Nanobody variants against a PadR family transcriptional regulator

The target is a PadR family transcriptional regulator from Eubacteriales, or possibly one domain of it: MANRSNFYKLEMLILSILKKEDCYGYQITKSIKERSKGVISVGDGTMYNILYKMMDEGFVSSYDKIVGRKVRVYYHLEESGRKYLDEL

The starting nanobody is: QVQLVESGGGLVQPGGSLRLSCAASGFIFRHFTMNWVRQPPGKGLEWVSGIDTAGTITTYADSVEGRFTIIRDNDKKMVYLQMTSLKTEDTAVYYCARYDPRKPHADLGHEGQGTQVTVSS

A model of the two together, with the target as the first chain:
């Protein structure tokens, strides 16, 4: 479980990932591992709690893509989240 | 215990209108995208419409676009489907649905009992 310092690092990393493109949860987890060169390992529960917090703050939104009979949940960085990230 | 309770179905004539409701409980509603799916008689589930967590981006299956409108109310934890210009092929049990974002892709499914819509002369 990440401490508070690691929580803010993860928040910034997730926002930076979404700044480049909309992603679904697996892509975010993969990108965290790649950008930290394997140093940061995040459990799905922790990553989604951070995403939910950012959605409550209006920084991130979520939408579905339907492909055939499959559903993917994507995350999108909102303008307020972009401004927040720029101030960090 | 997640609950999604659909209502508002009924018997209508072709060209008619109907508004479906879905009451959500047992989860943090504003964190989930919401969808309507339907099951026509003797057929599998088909996706109808979806709405993002903020309620600003809506999507529709080709067969219903321009006729159906999805709406959500995060304060009341409600999803609605406003249906107009109904056709006999819209006859189905309608369900609202949410999907697990942790899966790379989820199968279509539902959690509630649904509400019957019958479009017949």
């Amino acid at each position: 479980m990440a401490n508070r310092s690691n929580f803010y690092k993860l928040e910034m990393l997730i926002l930076s990932i979404l700044k480049k493109e909309d992603c679904y949860g697996y892509q975010i987890t993969k990108s965290i591992k790649e950008r930290s060169k394997g140093v940061i390992s995040v459990g799905d529960g922790t990553m989604y709690n951070i995403l939910y917090k950012m959605m409550d703050e209006g920084f991130v939104s979520s939408y579905d893509k339907i492909v055939g009979r499959k559903v993917r949940v994507y995350y999108h960085l909102e303008e307020s989240g972009r401004k927040y990230l720029d101030e960090l | 215990q997640v609950q999604l309770v659909e209502s508002g179905g009924g018997l209508v004539q072709p060209g008619g209108s109907l508004r479906l409701s879905c009451a959500a409980s047992g989860f943090i509603f504003r964190h989930f995208t919401m969808n309507w799916v339907r099951q026509p008689p003797g057929k599998g589930l088909e996706w109808v419409s979806g709405i993002d967590t903020a309620g600003t981006i809506t999507t529709y299956a080709d067969s219903v676009e321009g006729r159906f409108t999805i709406i959500r109310d995060n304060d009341k934890k409600m999803v609605y489907l406003q249906m107009t210009s109904l056709k006999t092929e819209d006859t189905a049990v309608y369900y609202c649905a949410r999907y697990d974002p942790r899966k790379p892709h989820a199968d279509l499914g539902h959690e509630g009992q649904g509400t019957q819509v019958t479009v017949s002369s």

The site centres on the target's strands, where Tyr63, Ile66, Val71 and Val73 offer nonpolar surface around the acidic Asp64. Helical Tyr52 and Asp56 and loop residue Arg69 extend this target surface. Numbering runs sequentially along each chain, without an antibody scheme, and every swap is in the nanobody. All structures and binding changes here are computed predictions, not measurements.

The first variant, H105D, replaces a histidine that only grazes target Lys70, Val71 and Arg72. Predicted affinity holds about level, and the start remains the baseline. The aspartate makes a salt bridge to Arg72 and a backbone hydrogen bond to Val71, gains perhaps offset by the cost of stripping water from the charges.

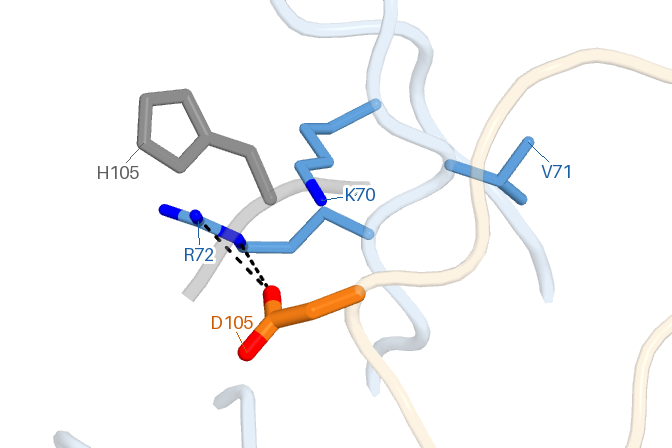
H105D beside target Lys70, Val71 and Arg72, with the old side chain gray, the new one orange and target residues blue. Only one of the repeated predictions is pictured each time, with dashes for its possible hydrogen bonds; the text goes by what most predictions agree on, which may be fewer bonds.

R30Y with Y99R changes an arginine salt-bridged to target Asp56 and a tyrosine resting on target Val71. The pair comes out behind in the prediction. It cannot be placed reliably, so the contacts do not say which swap is responsible.

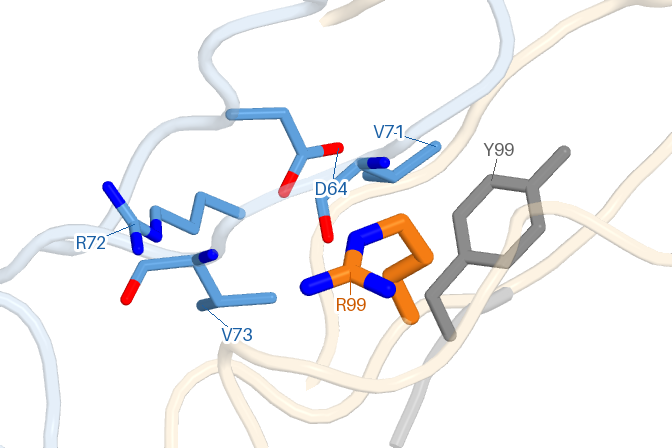
Y99R, laid onto the earlier design's pose, with target Asp64, Val71, Arg72 and Val73.

D52S with Y99F alters an aspartate lying against target Tyr63 and the same tyrosine on Val71. Predicted affinity rises, and both swaps enter the baseline. Each new residue keeps its predecessor's partner. Shedding a charge beside an aromatic ring may help, as might losing the tyrosine hydroxyl, but the effects cannot be separated.

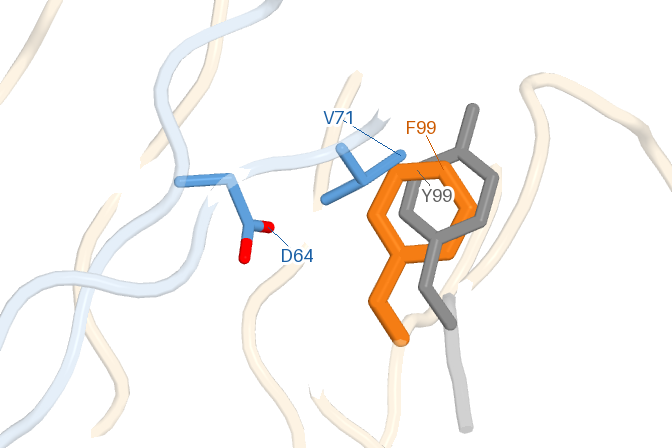
Y99F, with the old binder laid onto the new pose, beside target Asp64 and Val71.

T33A changes a threonine that sits against target Ser62, Tyr63 and Asp64 and hydrogen-bonds to the last. The modelled interface deteriorates sharply, leaving no dependable placement. Alanine lacks both the hydroxyl and the branching methyl, so the variant probably loses a polar anchor and a close fit at once.

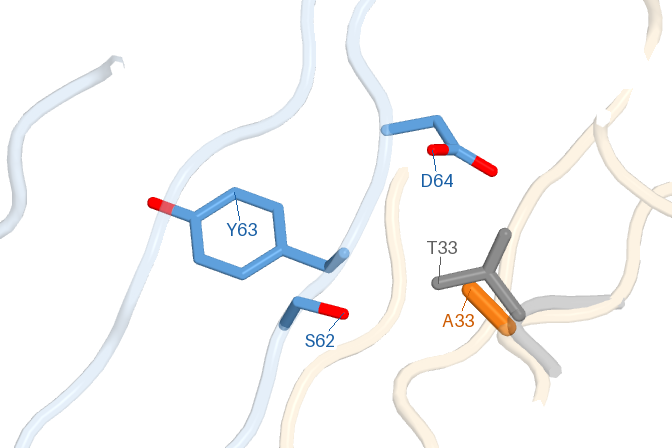
T33A, laid onto the earlier design's pose, with target Ser62, Tyr63 and Asp64.

D107E lengthens an acid that forms a salt bridge with target Lys70. The prediction is essentially unchanged, and Asp107 stays. Glutamate gives up the bridge and merely brushes target Arg69 and Val71, suggesting that this ion pair contributes little.

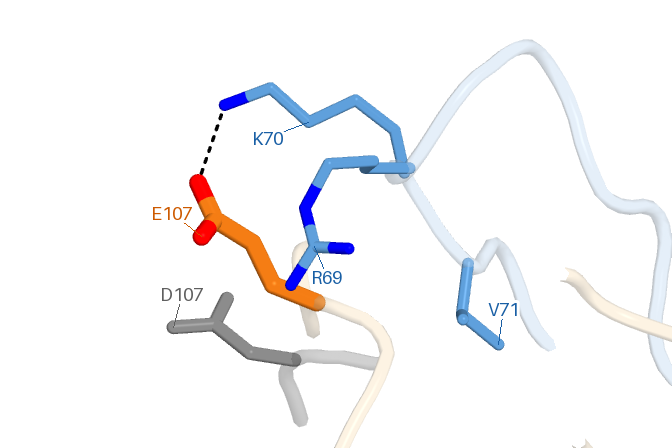
D107E with target Arg69, Lys70 and Val71.

T33A and D107E then come together, altering the hydrogen-bond partner of target Asp64 and the ionic partner of target Lys70. This variant lands far behind in the prediction, its position uncertain. The single swaps point to T33A as the likely cause.

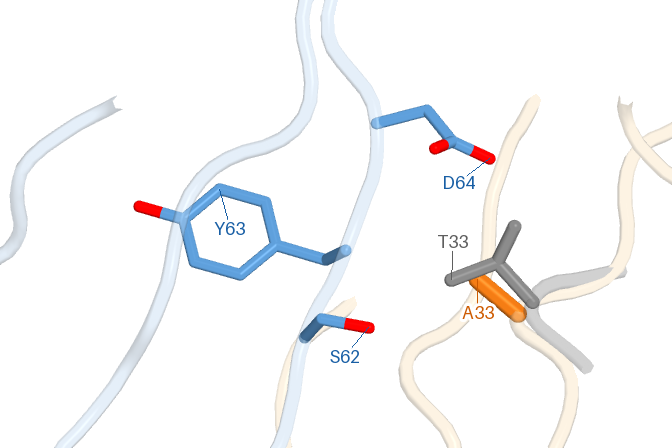
T33A in the double variant, laid onto the earlier design's pose, with target Ser62, Tyr63 and Asp64.

T56L with F99W replaces a threonine hydrogen-bonded to target Glu78 and the phenylalanine on target Val71. Predicted affinity falls steeply, and no trustworthy arrangement emerges. Leucine cannot supply that hydrogen bond and tryptophan may be too bulky; either could account for the loss.

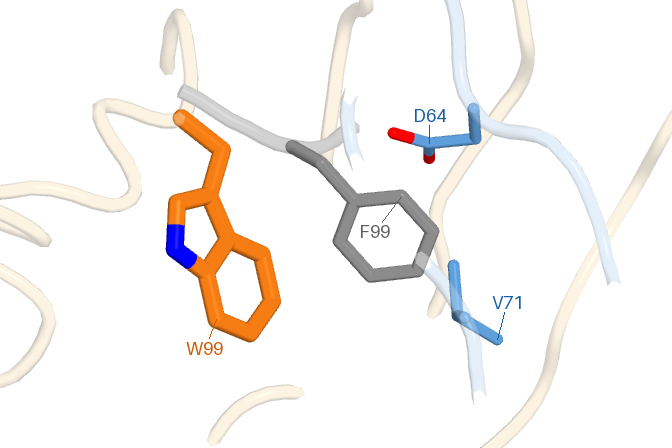
F99W with target Asp64 and Val71.

S52I puts a branched hydrocarbon in place of the serine against target Tyr63. The modelled interface deteriorates badly. There is no reliable structure to inspect, but I suspect there is too little room for isoleucine.

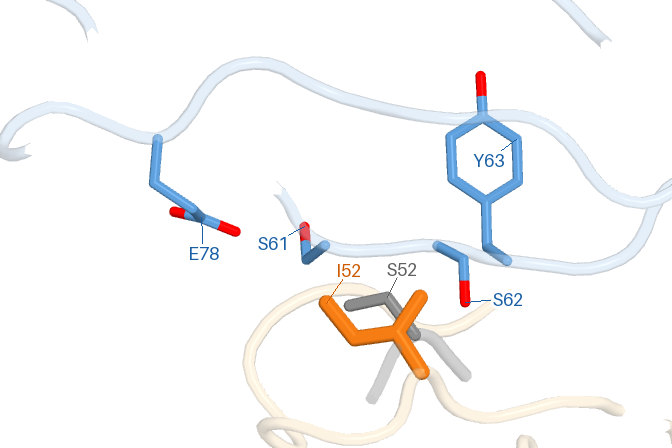
S52I with target Ser61, Ser62, Tyr63 and Glu78.

F99R exchanges the ring on target Val71 for a long, positive side chain. It comes out ahead in the prediction and becomes the baseline. Arginine retains Val71 and adds a salt bridge to target Asp64, a plausible source of the gain. Elsewhere, nanobody Ala54 meets target Glu78 and nanobody Arg102 pairs with target Asp56, while the bridge to target Lys70 and a backbone bond to Val71 disappear. Arginine's earlier setback may therefore reflect R30Y, or the Asp52 then in the nanobody.

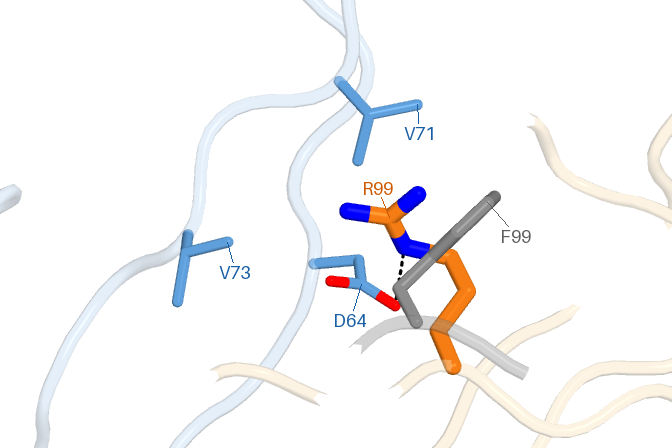
F99R with target Asp64, Val71 and Val73.

I57T with R99Y changes an isoleucine touching target Tyr63 and His76, along with that arginine on Asp64 and Val71. The modelled interface improves, and both swaps carry forward. Threonine keeps only Tyr63, while tyrosine spreads across target Asp64, Val71 and Val73, and the backbone of nanobody Leu108 gains hydrogen bonds to target Arg69. Broader packing may compensate for the lost salt bridge, though neither swap can be credited alone.

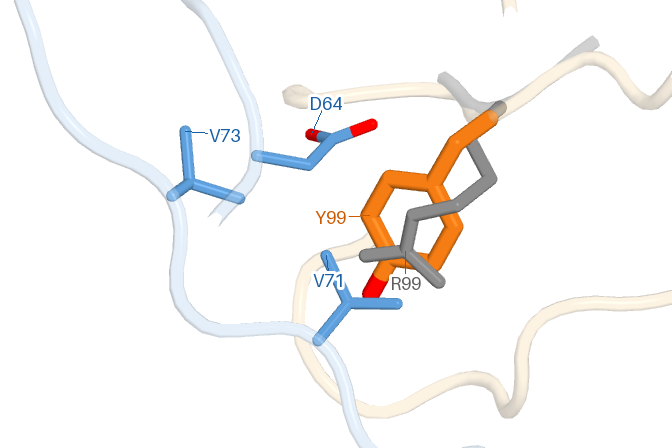
R99Y with target Asp64, Val71 and Val73.

L108F enlarges the leucine whose backbone holds target Arg69. Predicted affinity drops a long way. Phenylalanine contacts target Ile66, Arg69 and Val71, but the backbone bonds are gone. Nanobody Arg30 and His31 engage target Asp56 while nanobody Ala54 and Thr56 leave target Glu78, so the ring may seat the whole binder less favorably.

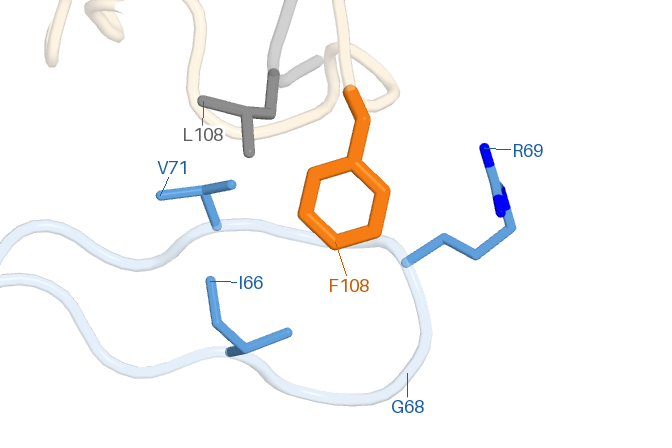
L108F, with the old binder laid onto the new pose, beside target Ile66, Gly68, Arg69 and Val71.

T33H with T57G replaces two threonines touching target Tyr63, the first also bonded to target Asp64. The prediction puts the variant far behind, with no settled placement. Histidine may crowd the strand and glycine removes a contacting side chain, but their shares are unknown.

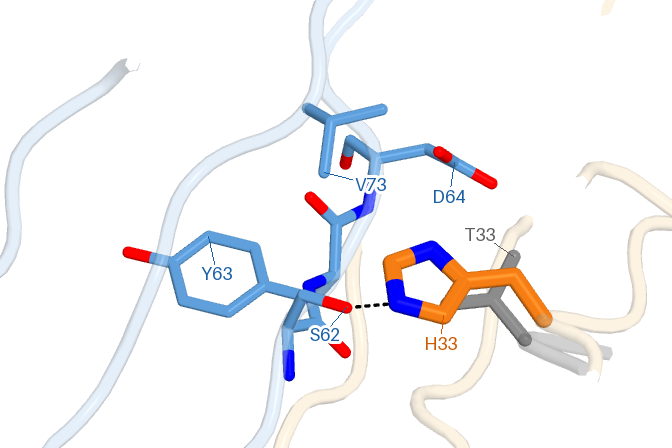
T33H with target Ser62, Tyr63, Asp64 and Val73.

S52N with T57I enlarges two small residues lying against target Tyr63. There is a large fall in predicted affinity, although asparagine adds a hydrogen bond to target Ser61 and isoleucine regains target His76. Packing against target Glu78 and Val73 is reduced. Since earlier baselines carry Ile57, crowding at nanobody position 52 seems the likelier cause.

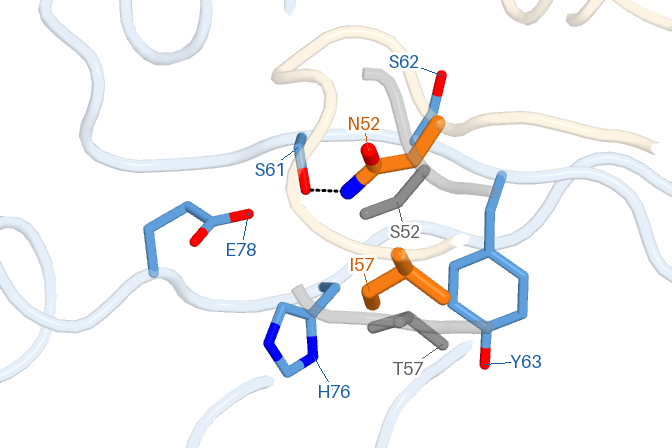
S52N and T57I with target Ser61, Ser62, Tyr63, His76 and Glu78.

A54D with T56V changes two residues that contact target Glu78, the threonine also through a hydrogen bond. The modelled interface deteriorates severely. Aspartate brings a negative charge close to the glutamate, and valine, lacking a hydroxyl, finds no stable partner. The nanobody shifts, and its Tyr99 loses target Asp64 and Val73. Repulsion and the missing bond plausibly both contribute.

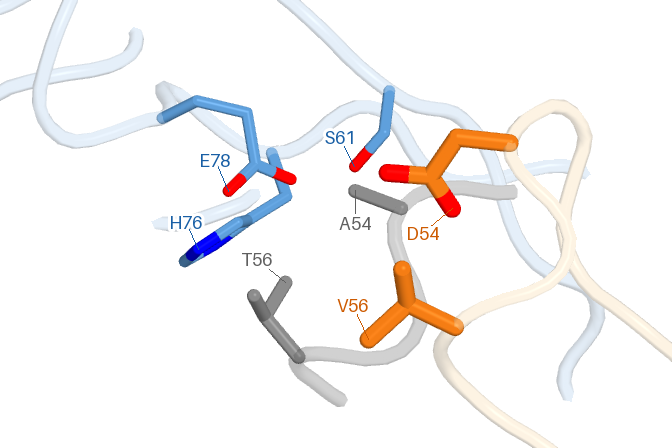
A54D and T56V with target Ser61, His76 and Glu78.

S52K with Y99R replaces the serine on target Tyr63 and the tyrosine spanning target Asp64, Val71 and Val73. Predicted affinity plunges, and the binding geometry is uncertain. Arginine has served in a previous baseline, so suspicion falls on lysine, another large residue at nanobody position 52.

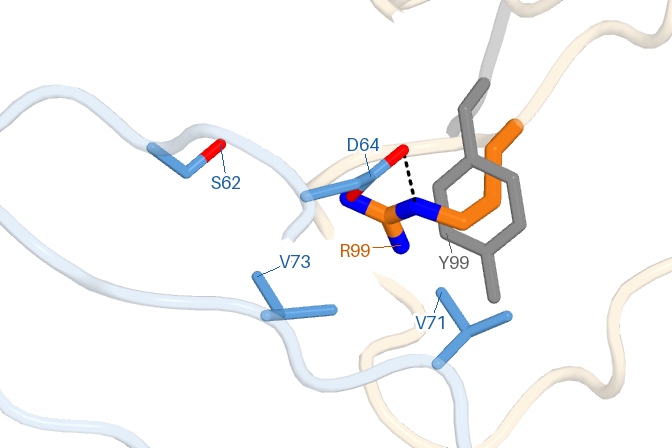
Y99R with target Ser62, Asp64, Val71 and Val73.

R102K with L108F alters an arginine that lies against target Tyr52 and bridges to target Asp56, plus the leucine bonded to target Arg69. The variant comes out far behind in the prediction. Lysine contacts target Tyr48 instead, and phenylalanine again trades backbone bonds for packing as the hold on target Glu78 is lost. L108F is costly alone, so the lysine's effect is unclear.

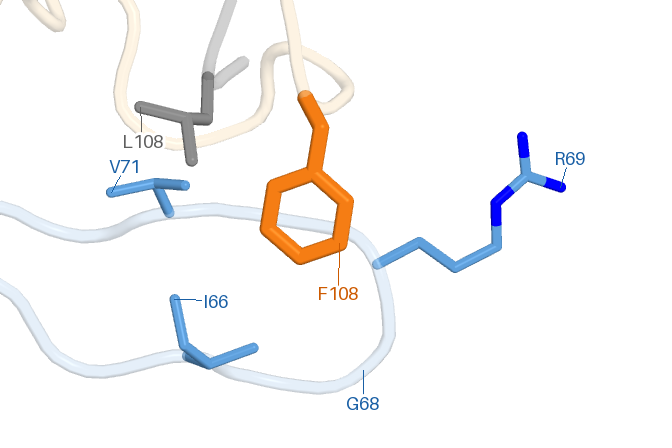
L108F, with the old binder laid onto the new pose, near target Ile66, Gly68, Arg69 and Val71.

T33S with R102G trims the threonine on target Tyr63 and Asp64 and the arginine on target Tyr52 and Asp56. Predicted affinity falls heavily. Serine keeps Tyr63 and the hydrogen bond to Asp64, while glycine only skims target Tyr48. Losing arginine's contacts and loosening its loop may explain this, though the missing threonine methyl could also matter.

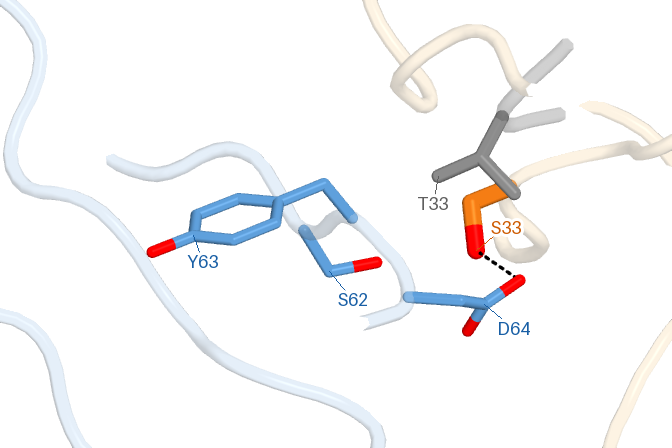
T33S with target Ser62, Tyr63 and Asp64.

The best design overall is the baseline reached with I57T and R99Y: QVQLVESGGGLVQPGGSLRLSCAASGFIFRHFTMNWVRQPPGKGLEWVSGISTAGTTTTYADSVEGRFTIIRDNDKKMVYLQMTSLKTEDTAVYYCARYDPRKPHADLGHEGQGTQVTVSS

It comes out far ahead of the start in the prediction, with a confidently modelled interface. Because nanobody position 99 returns to tyrosine, the net gain belongs to D52S and I57T together.

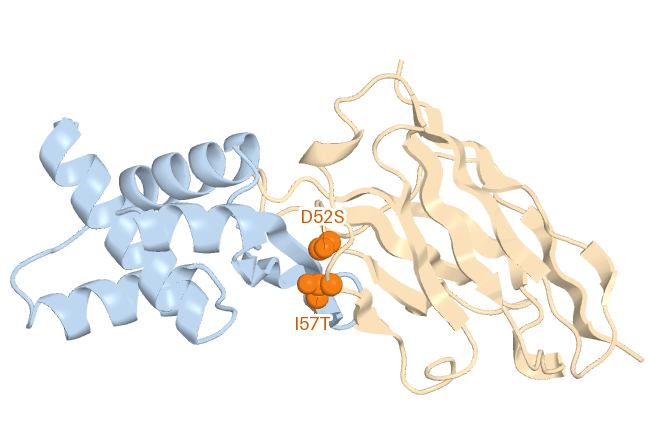
The whole final complex, target pale blue and nanobody pale orange, with the side chains changed by D52S and I57T as orange spheres.

Against this target, the predictions favor small polar side chains around its Tyr63: nanobody Thr33, Ser52 and Thr57. Thr33 joins nanobody Asn35 in hydrogen-bonding to target Asp64. Nanobody position 99 has more latitude, accommodating tyrosine, phenylalanine or, in a suitable background, arginine over target Val71. Backbone bonds from nanobody Thr53 and Leu108 hold target Ser62 and Arg69, while nanobody Trp47 and Pro101 cover nonpolar surface.

On the less direct evidence of paired swaps, the predictions also favor a small neutral residue at nanobody position 54 and a hydroxyl at 56 facing target Glu78, with arginine at 102 reaching target Asp56. They disfavor bulk at nanobody position 52, alanine at 33, phenylalanine at 108 and probably an acid at 54. An added contact seems worth little if it unseats those already in place.